# Side-chain changes in a nanobody designed against YddM

The target is YddM, a putative helix-turn-helix transcriptional regulator from Brevundimonas, or possibly one domain of it. The modelled site combines helical surfaces bearing nonpolar and acidic side chains, a loop near the N-terminus, and a short loop between helices.

Target sequence: MTKMTAPTHPGEIIRDHILPAFGLTIVSAAEALGVARPGFNTMLNGKRALTHEMALKIEALTGVSAEMLTNAQNEYDLAEARARKREIVAGIKKLQPIAA

The binder is a nanobody of 122 residues, whose three binding loops are CDR1, CDR2 and CDR3.

Starting binder sequence: EVQLLESGGGEVQPGGSLRLSCAASGFAFSIYSMSWYRQAPGKQREWVSVILYDGKTEYAESVKGRFTISRDNAKNTLYLQMSSLRAEDTAVYYCTSGLQFGKGLYSLLVYWGQGTLVTVKP

This is the structural model for those sequences.
């Protein structure tokens, strides 16, 4: 079974929906968040994970839920891992619970 | 491409029931808050109900007790069960998705459907 649906990276959500809603550019957002622009831009392009610290900074700046953003990163990471599931689970045999 | 496709609208008599569906595709449905809005002819669009990504719900006072919002993340589908329908419920109903603010009920709305017409005959 192959899943072809990829969840959106939270960086792309921040870049495409959150920053514009607050009139922020990448430059002005990085400045307001107190972060280095190159690493911030890498995260916004989905090439670096959104950290919990960054999620909290985005929430402090914008009010958008840090929990929602970190859940989005988790779903993205799990979807990427599932695309490699055969490799990851090779050789693992499912157990049955005892005393069910 | 992102799609939100509403269905289930139609004509009903006062006191009747309808179930609206919104099929979502092209985005990670489970992380978004989902809402229904409606727009009656000649009026501004108004909020009807929201279901947050964690399943918490809220309703506009005018529909509370009569409408039930639900979602099925496995099917990427949002629902609105409408009962005890009244003439003032006549409107185009829109499915929306949003990014939740904090732990509150408000969201930054990002995607909209085309709408489905509900007509409650006098």
């Amino acid at each position: 079974m192959t899943k072809m649906t990829a969840p959106t990276h939270p960086g792309e959500i921040i870049r495409d929906h959150i920053l514009p809603a607050f009139g922020l550019t990448i430059v002005s957002a990085a400045e307001a968040l107190g972060v280095a622009r190159p690493g911030f831009n890498t995260m916004l392009n989905g090439k670096r994970a959104l950290t919990h610290e960054m999620a909290l900074k985005i929430e402090a700046l914008t009010g958008v839920s840090a929990e929602m953003l970190t859940n989005a990163q988790n779903e993205y990471d799990l979807a990427e891992a599932r695309a490699r599931k055969r490799e990851i689970v090779a050789g693992i045999k499912k157990l049955q619970p005892i005393a069910a | 491409e992102v799609q939100l496709l509403e269905s289930g609208g139609g004509e009903v008599q006062p006191g009747g029931s309808l179930r609206l569906s919104c099929a979502a595709s092209g985005f990670a449905f489970s992380i978004y808050s989902m809402s229904w809005y409606r727009q009656a002819p000649g009026k501004q669009r108004e909020w009807v109900s929201v279901i947050l990504y964690d399943g918490k719900t809220e309703y506009a006072e005018s529909v509370k007790g009569r409408f039930t919002i639900s979602r099925d993340n496995a099917k990427n589908t949002l629902y609105l069960q409408m009962s005890s329908l009244r003439a003032e419920d006549t409107a185009v109903y829109y499915c929306t998705s949003g990014l939740q603010f904090g732990k509150g009920l408000y969201s930054l709305l990002v995607y909209w459907g085309q709408g489905t017409l509900v007509t409650v005959k006098p």

Numbering is sequential along each chain and follows no antibody scheme. All structures and binding effects described here come from computation, not measurement. Each mutant is made from, and compared with, the current lead. That is initially the starting design, which has no reliable placement on the target.

1. Were the binder to take on Y32A in CDR1 and Y111R in CDR3, the predicted result would be weaker binding. Two aromatic rings give way to a methyl group and a flexible, charged side chain. Neither design docks convincingly, so contacts cannot explain the difference.

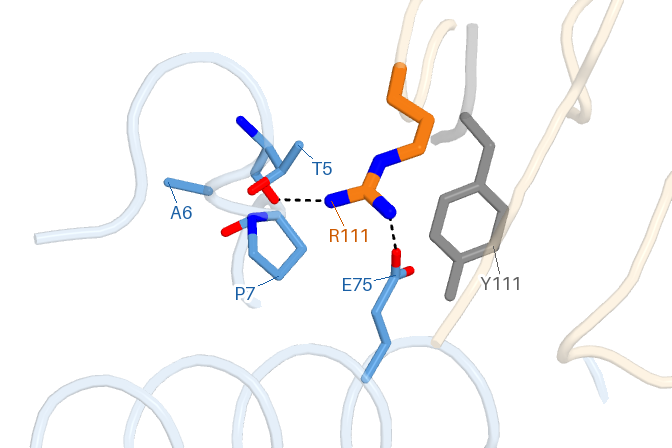
Y111R near target T5, A6, P7 and E75, with the old binder laid onto the new pose, the old side chain gray, the new one orange and target residues blue. Here and below, any dashes link polar atoms that lie close in one sampled model; only those that persist from model to model count as bonds in the text.

2. The A28Y mutant is expected to bind more tightly than the current lead. The binder now adopts a defined position, with its Y28, in CDR1, resting against target P7 and E75 and hydrogen-bonding to E75. Tyrosine plausibly suits this spot because it offers a flat face to the proline and a donor to the carboxylate, both of which alanine lacks. A28Y is carried forward.

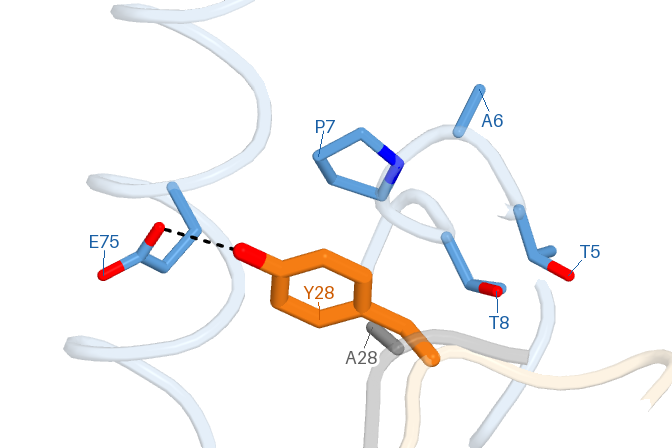
A28Y beside target T5, A6, P7, T8 and E75.

3. Introduced together, Y32M and G102M are a large predicted setback for binding. In the lead, binder Y32 only grazes target I13, while G102 in CDR3 forms a backbone hydrogen bond with the backbone of target G63. The mutant has no dependable binding mode, and the loss cannot be assigned to either change alone.

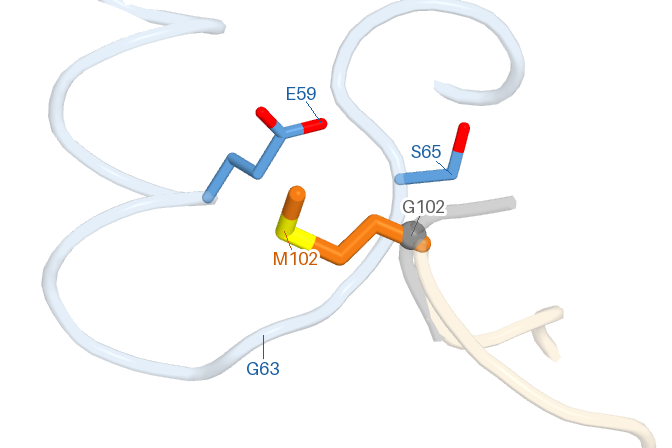
G102M beside target E59, G63 and S65.

4. The pair G26A and Y53T is predicted to be strongly affinity-reducing. Binder G26 in CDR1 lies at the edge of target T5, and Y53 in CDR2 sits against target M68 and N71. The mutant cannot be placed reliably. Threonine may be too short to replace the ring, although losing the glycine could also contribute.

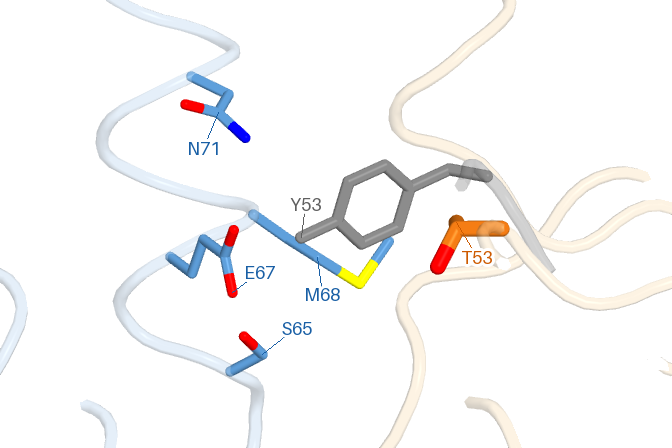
Y53T beside target S65, E67, M68 and N71.

5. Set against the current lead, the mutant with L99M and Q100I binds far more weakly in the model. In the lead's CDR3, L99 fits against a hydrophobic cluster of target I13, I18 and M68, and Q100 pairs backbone to backbone with target S65. No clear docking survives. Methionine may fit the cluster less well, or the β-branched isoleucine may disturb the pairing.

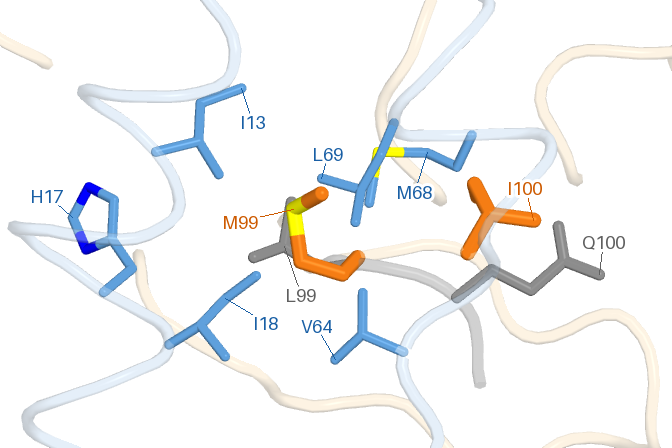
L99M and Q100I, laid onto the earlier design's pose, near target I13, H17, I18, V64 and M68.

6. Were the binder to take on L108V, a large loss of binding would be expected. Binder L108 in CDR3 contacts target I18 and A21, whereas the valine mutant has no settled position. Valine is also nonpolar but is a carbon shorter, which suggests that reach matters at this helical surface.

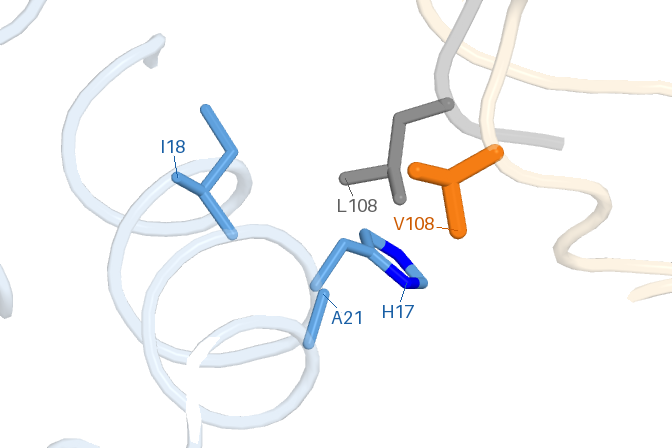
L108V beside target H17, I18 and A21.

7. The F101Y mutant is predicted to bind much less tightly than the current lead. Binder F101 in CDR3 lies against target G63 and V64, and adding a hydroxyl leaves the complex poorly defined. The site may lack the room or the hydrogen-bond partner that this polar group needs.

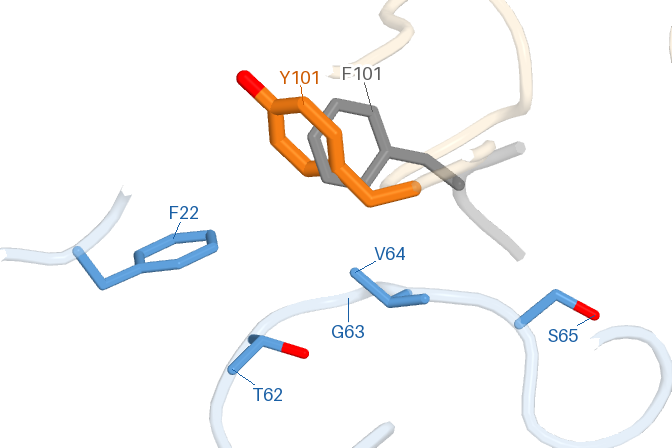
F101Y beside target F22, T62, G63, V64 and S65.

8. Introduced into this binder, G102Y is roughly neutral for predicted binding. The backbone hydrogen bond to target G63 persists, and the new ring meets target E59 without evident benefit. Glycine therefore appears dispensable here, and bulk at position 102 is unlikely by itself to explain mutant 3. The lead keeps G102.

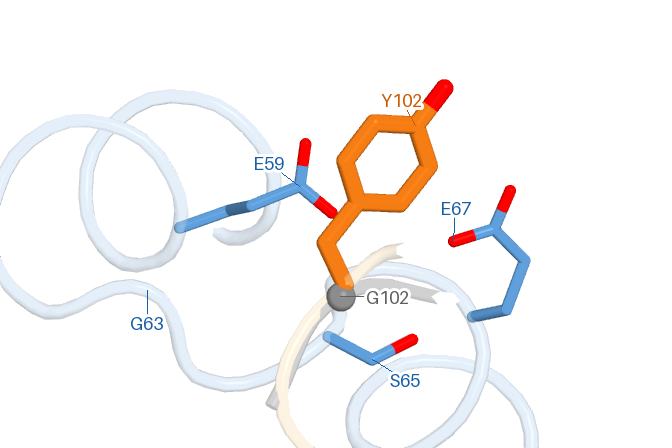
G102Y beside target E59, G63, S65 and E67.

9. Y28V is computed to be strongly affinity-reducing. It removes the binder ring that meets target P7 and the hydroxyl that bonds to target E75, and the docking becomes uncertain again. As with the original alanine, a small nonpolar side chain seems insufficient.

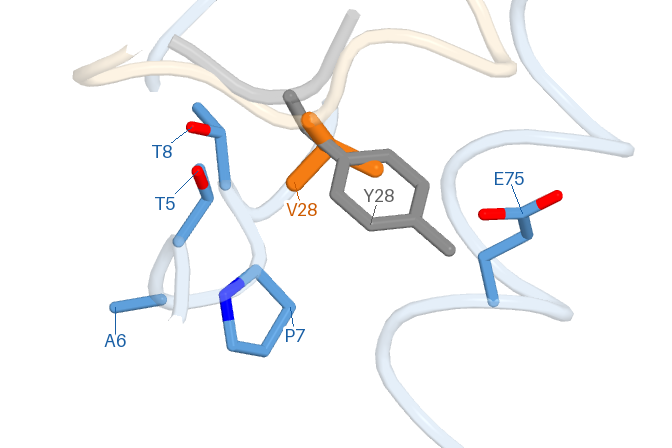
Y28V beside target T5, A6, P7, T8 and E75.

10. Compared with the current lead, the F27R mutant is predicted to bind far more weakly. Binder F27 only brushes target T5, so direct contacts do not explain why the mutant loses its defined placement. The phenylalanine may help shape CDR1, a role that a charged arginine would fill poorly.

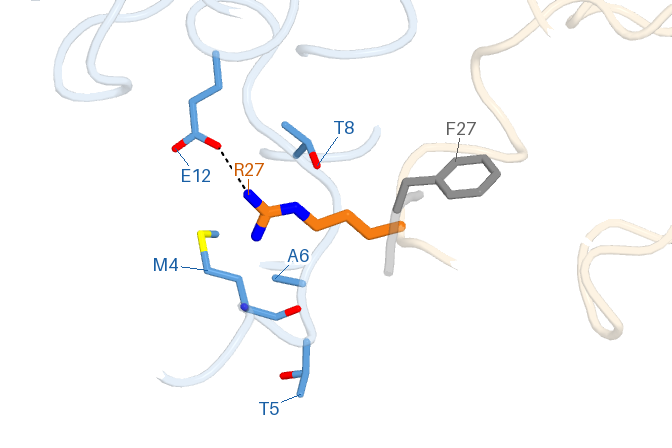
F27R beside target M4, T5, A6, T8 and E12.

11. Were the binder to take on Y28P, the modelled result would be a large loss of binding. The tyrosine's contacts with target P7 and E75 give way to an unresolved interface. Proline has neither an aromatic face nor a hydrogen-bond donor, and it may also constrain the loop unfavorably.

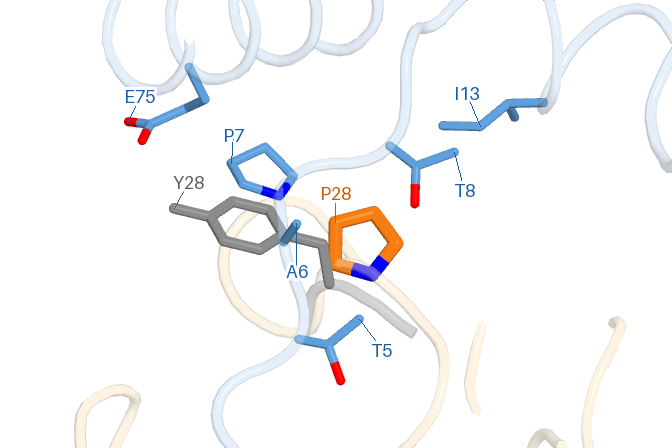
Y28P, laid onto the earlier design's pose, near target T5, A6, P7, T8 and E75.

12. The mutant with Y32W and Y53F is expected to bind more tightly than the current lead. Where binder Y32 scarcely reached target I13, W32 rests on target H17. Binder F53 retains the contacts with target M68 and N71 and adds E67, while binder S30 gains a hydrogen bond to target E75. Broader aromatic contact and the new bond may account for the gain, but neither change is tested alone. Both are carried forward.

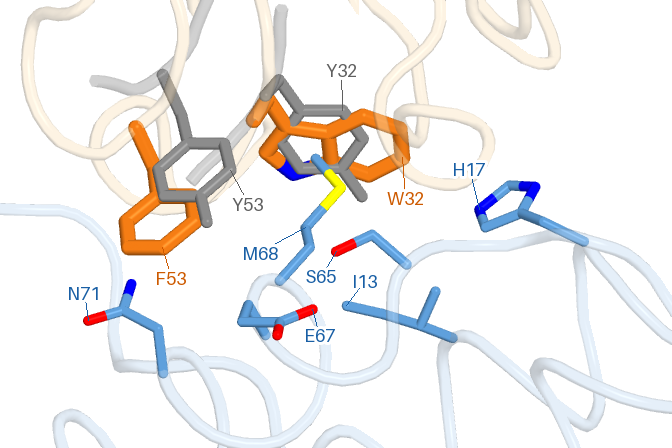
Y53F and Y32W with target I13, H17, E67, M68 and N71.

13. Introduced into the new lead, L108R is a large setback for computed binding. Binder L108 touches target A21, and the arginine mutant finds no convincing placement. A charge is probably unwelcome against this nonpolar patch. Together with L108V, the result suggests that both size and hydrophobicity count.

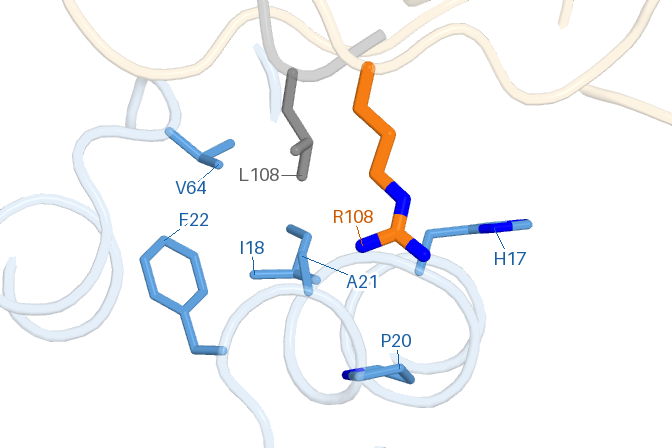
L108R beside target H17, I18, P20, A21 and F22.

14. The pair Y28W and L52R is predicted to be affinity-enhancing. Like the tyrosine in the current lead, binder W28 covers target T5, A6 and P7 and hydrogen-bonds to E75, although it no longer packs against that glutamate. Binder I31 gains contact with target T8, and binder W32 loses its contact with target H17. Position 52 in CDR2 makes no consistent contact as either residue, so the indole is the more obvious explanation, but an indirect effect of R52 is not excluded. Both changes are carried forward.

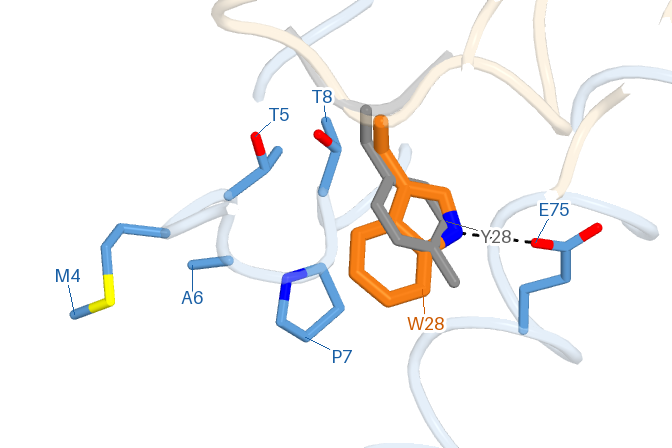
Y28W beside target T5, A6, P7, T8 and E75.

15. Set against the current lead, the mutant with F101S and Y111W has far weaker predicted binding. Binder S101 only skims target G63, V64 and S65, where phenylalanine sat firmly on the first two. Binder W111 loses the tyrosine's hydrogen bond to target H17 and hardly reaches that residue. Either loss, or both, could be responsible.

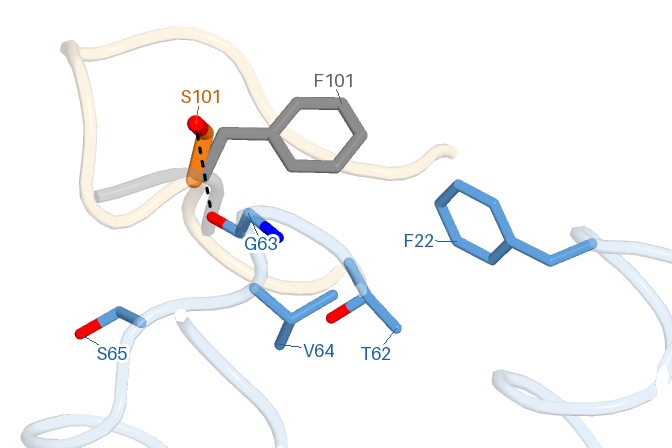
F101S beside target F22, T62, G63, V64 and S65.

16. Were the binder to take on G26S, the predicted result would be a large loss of binding. Both residues make only marginal contact with target T5, but binder I31 loses its packing against target T8. Glycine may permit a CDR1 backbone shape that other residues resist, which would also fit the result with G26A in mutant 4.

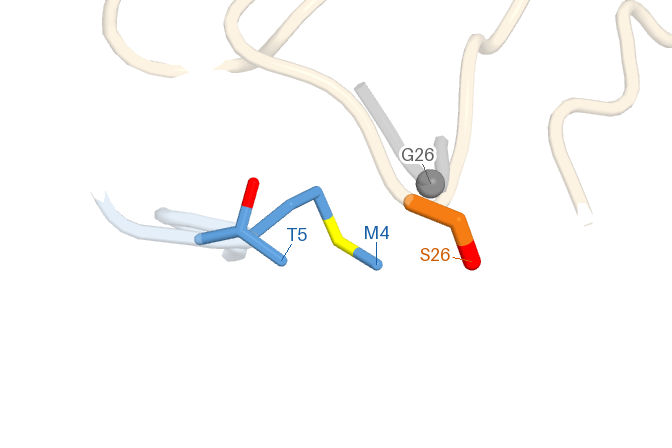
G26S beside target M4 and T5.

17. The I31A mutant is expected to bind much less tightly than the current lead. Binder I31 in CDR1 spans target T8 in the N-terminal loop and A72 and E75 on a helix. With alanine, no reliable complex emerges, probably because a methyl group cannot fill the space between them.

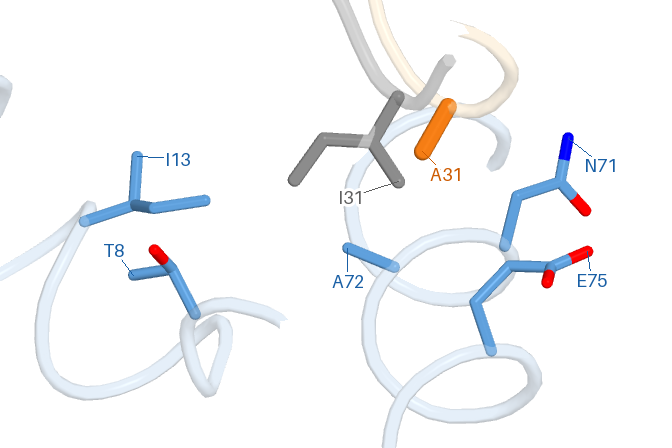
I31A beside target T8, I13, N71, A72 and E75.

18. Introduced into this binder, the reversion F53Y is about neutral for predicted binding. Either ring lies against target E67, M68 and N71. The hydroxyl adds a hydrogen bond to the backbone of target M68, which binder Q100 now also contacts, but the cost of shedding water may offset these gains. The tie hints that Y32W mattered more in mutant 12, although the surrounding sequence has since changed. The lead keeps F53.

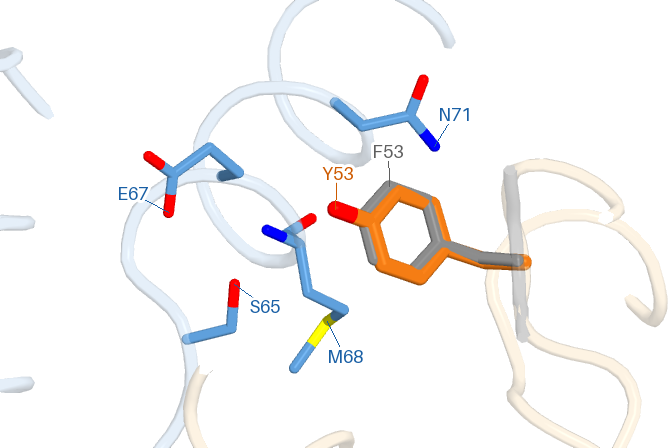
F53Y beside target S65, E67, M68 and N71.

19. W28Q is computed to be affinity-reducing. Binder Q28 still touches target P7 and hydrogen-bonds to E75, and it adds a bond to the backbone of target T8. However, it no longer covers target T5 and A6, and binder I31 loses its contact with target T8. Hydrogen bonds apparently do not make up for the broad aromatic surface, and the lead keeps W28.

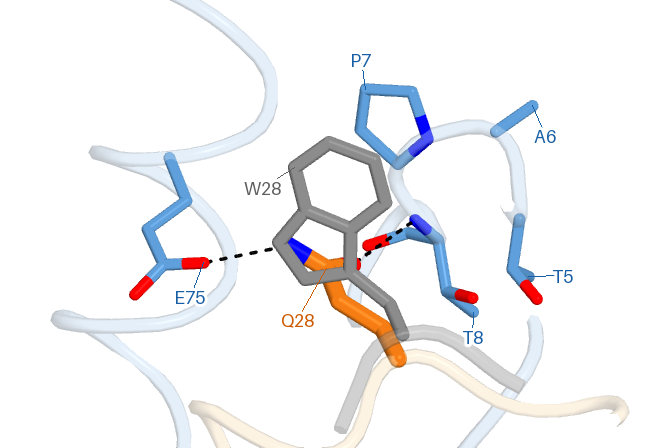
W28Q beside target T5, A6, P7, T8 and E75.

The best design overall is mutant 14, which differs from the start by A28W, Y32W, L52R and Y53F. It is predicted to bind far better than the starting design, and its interface is modelled with moderate confidence.

Final binder sequence: EVQLLESGGGEVQPGGSLRLSCAASGFWFSIWSMSWYRQAPGKQREWVSVIRFDGKTEYAESVKGRFTISRDNAKNTLYLQMSSLRAEDTAVYYCTSGLQFGKGLYSLLVYWGQGTLVTVKP

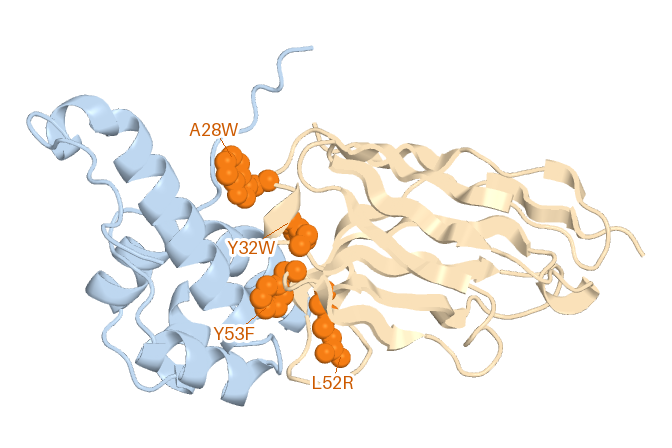
The whole final complex, with the target pale blue, the binder pale orange and the side chains that differ from the start as orange spheres.

Against this target, the predictions favor a CDR1 with an aromatic hydrogen-bond donor, tryptophan or tyrosine, at position 28, covering target T5 to P7 and bonding to E75. Binder S30 bonds to the same glutamate, and a substantial aliphatic side chain at position 31 bridges the target's loop and helix. In CDR2, phenylalanine and tyrosine serve about equally at position 53, against target E67, M68 and N71. The individual contributions of binder W32 and R52 remain unresolved.

In CDR3, the predictions favor nonpolar side chains of closely matched size: L99 on target I13, I18 and M68, F101 on target G63 and V64, and L108 on target A21. Binder positions 100 and 102 pair through their backbones with target S65 and G63, and position 102 accepts tyrosine as well as glycine. Binder K103 forms a salt bridge with target E67, and binder V110 and Y111 engage target H17, although none of these three is changed alone.

The predictions argue against shortening binder positions 28, 31 or 108, adding a hydroxyl at 101, or placing a positive charge at 108. They also favor keeping binder G26 and F27, which make little contact with the target but may hold CDR1 in shape.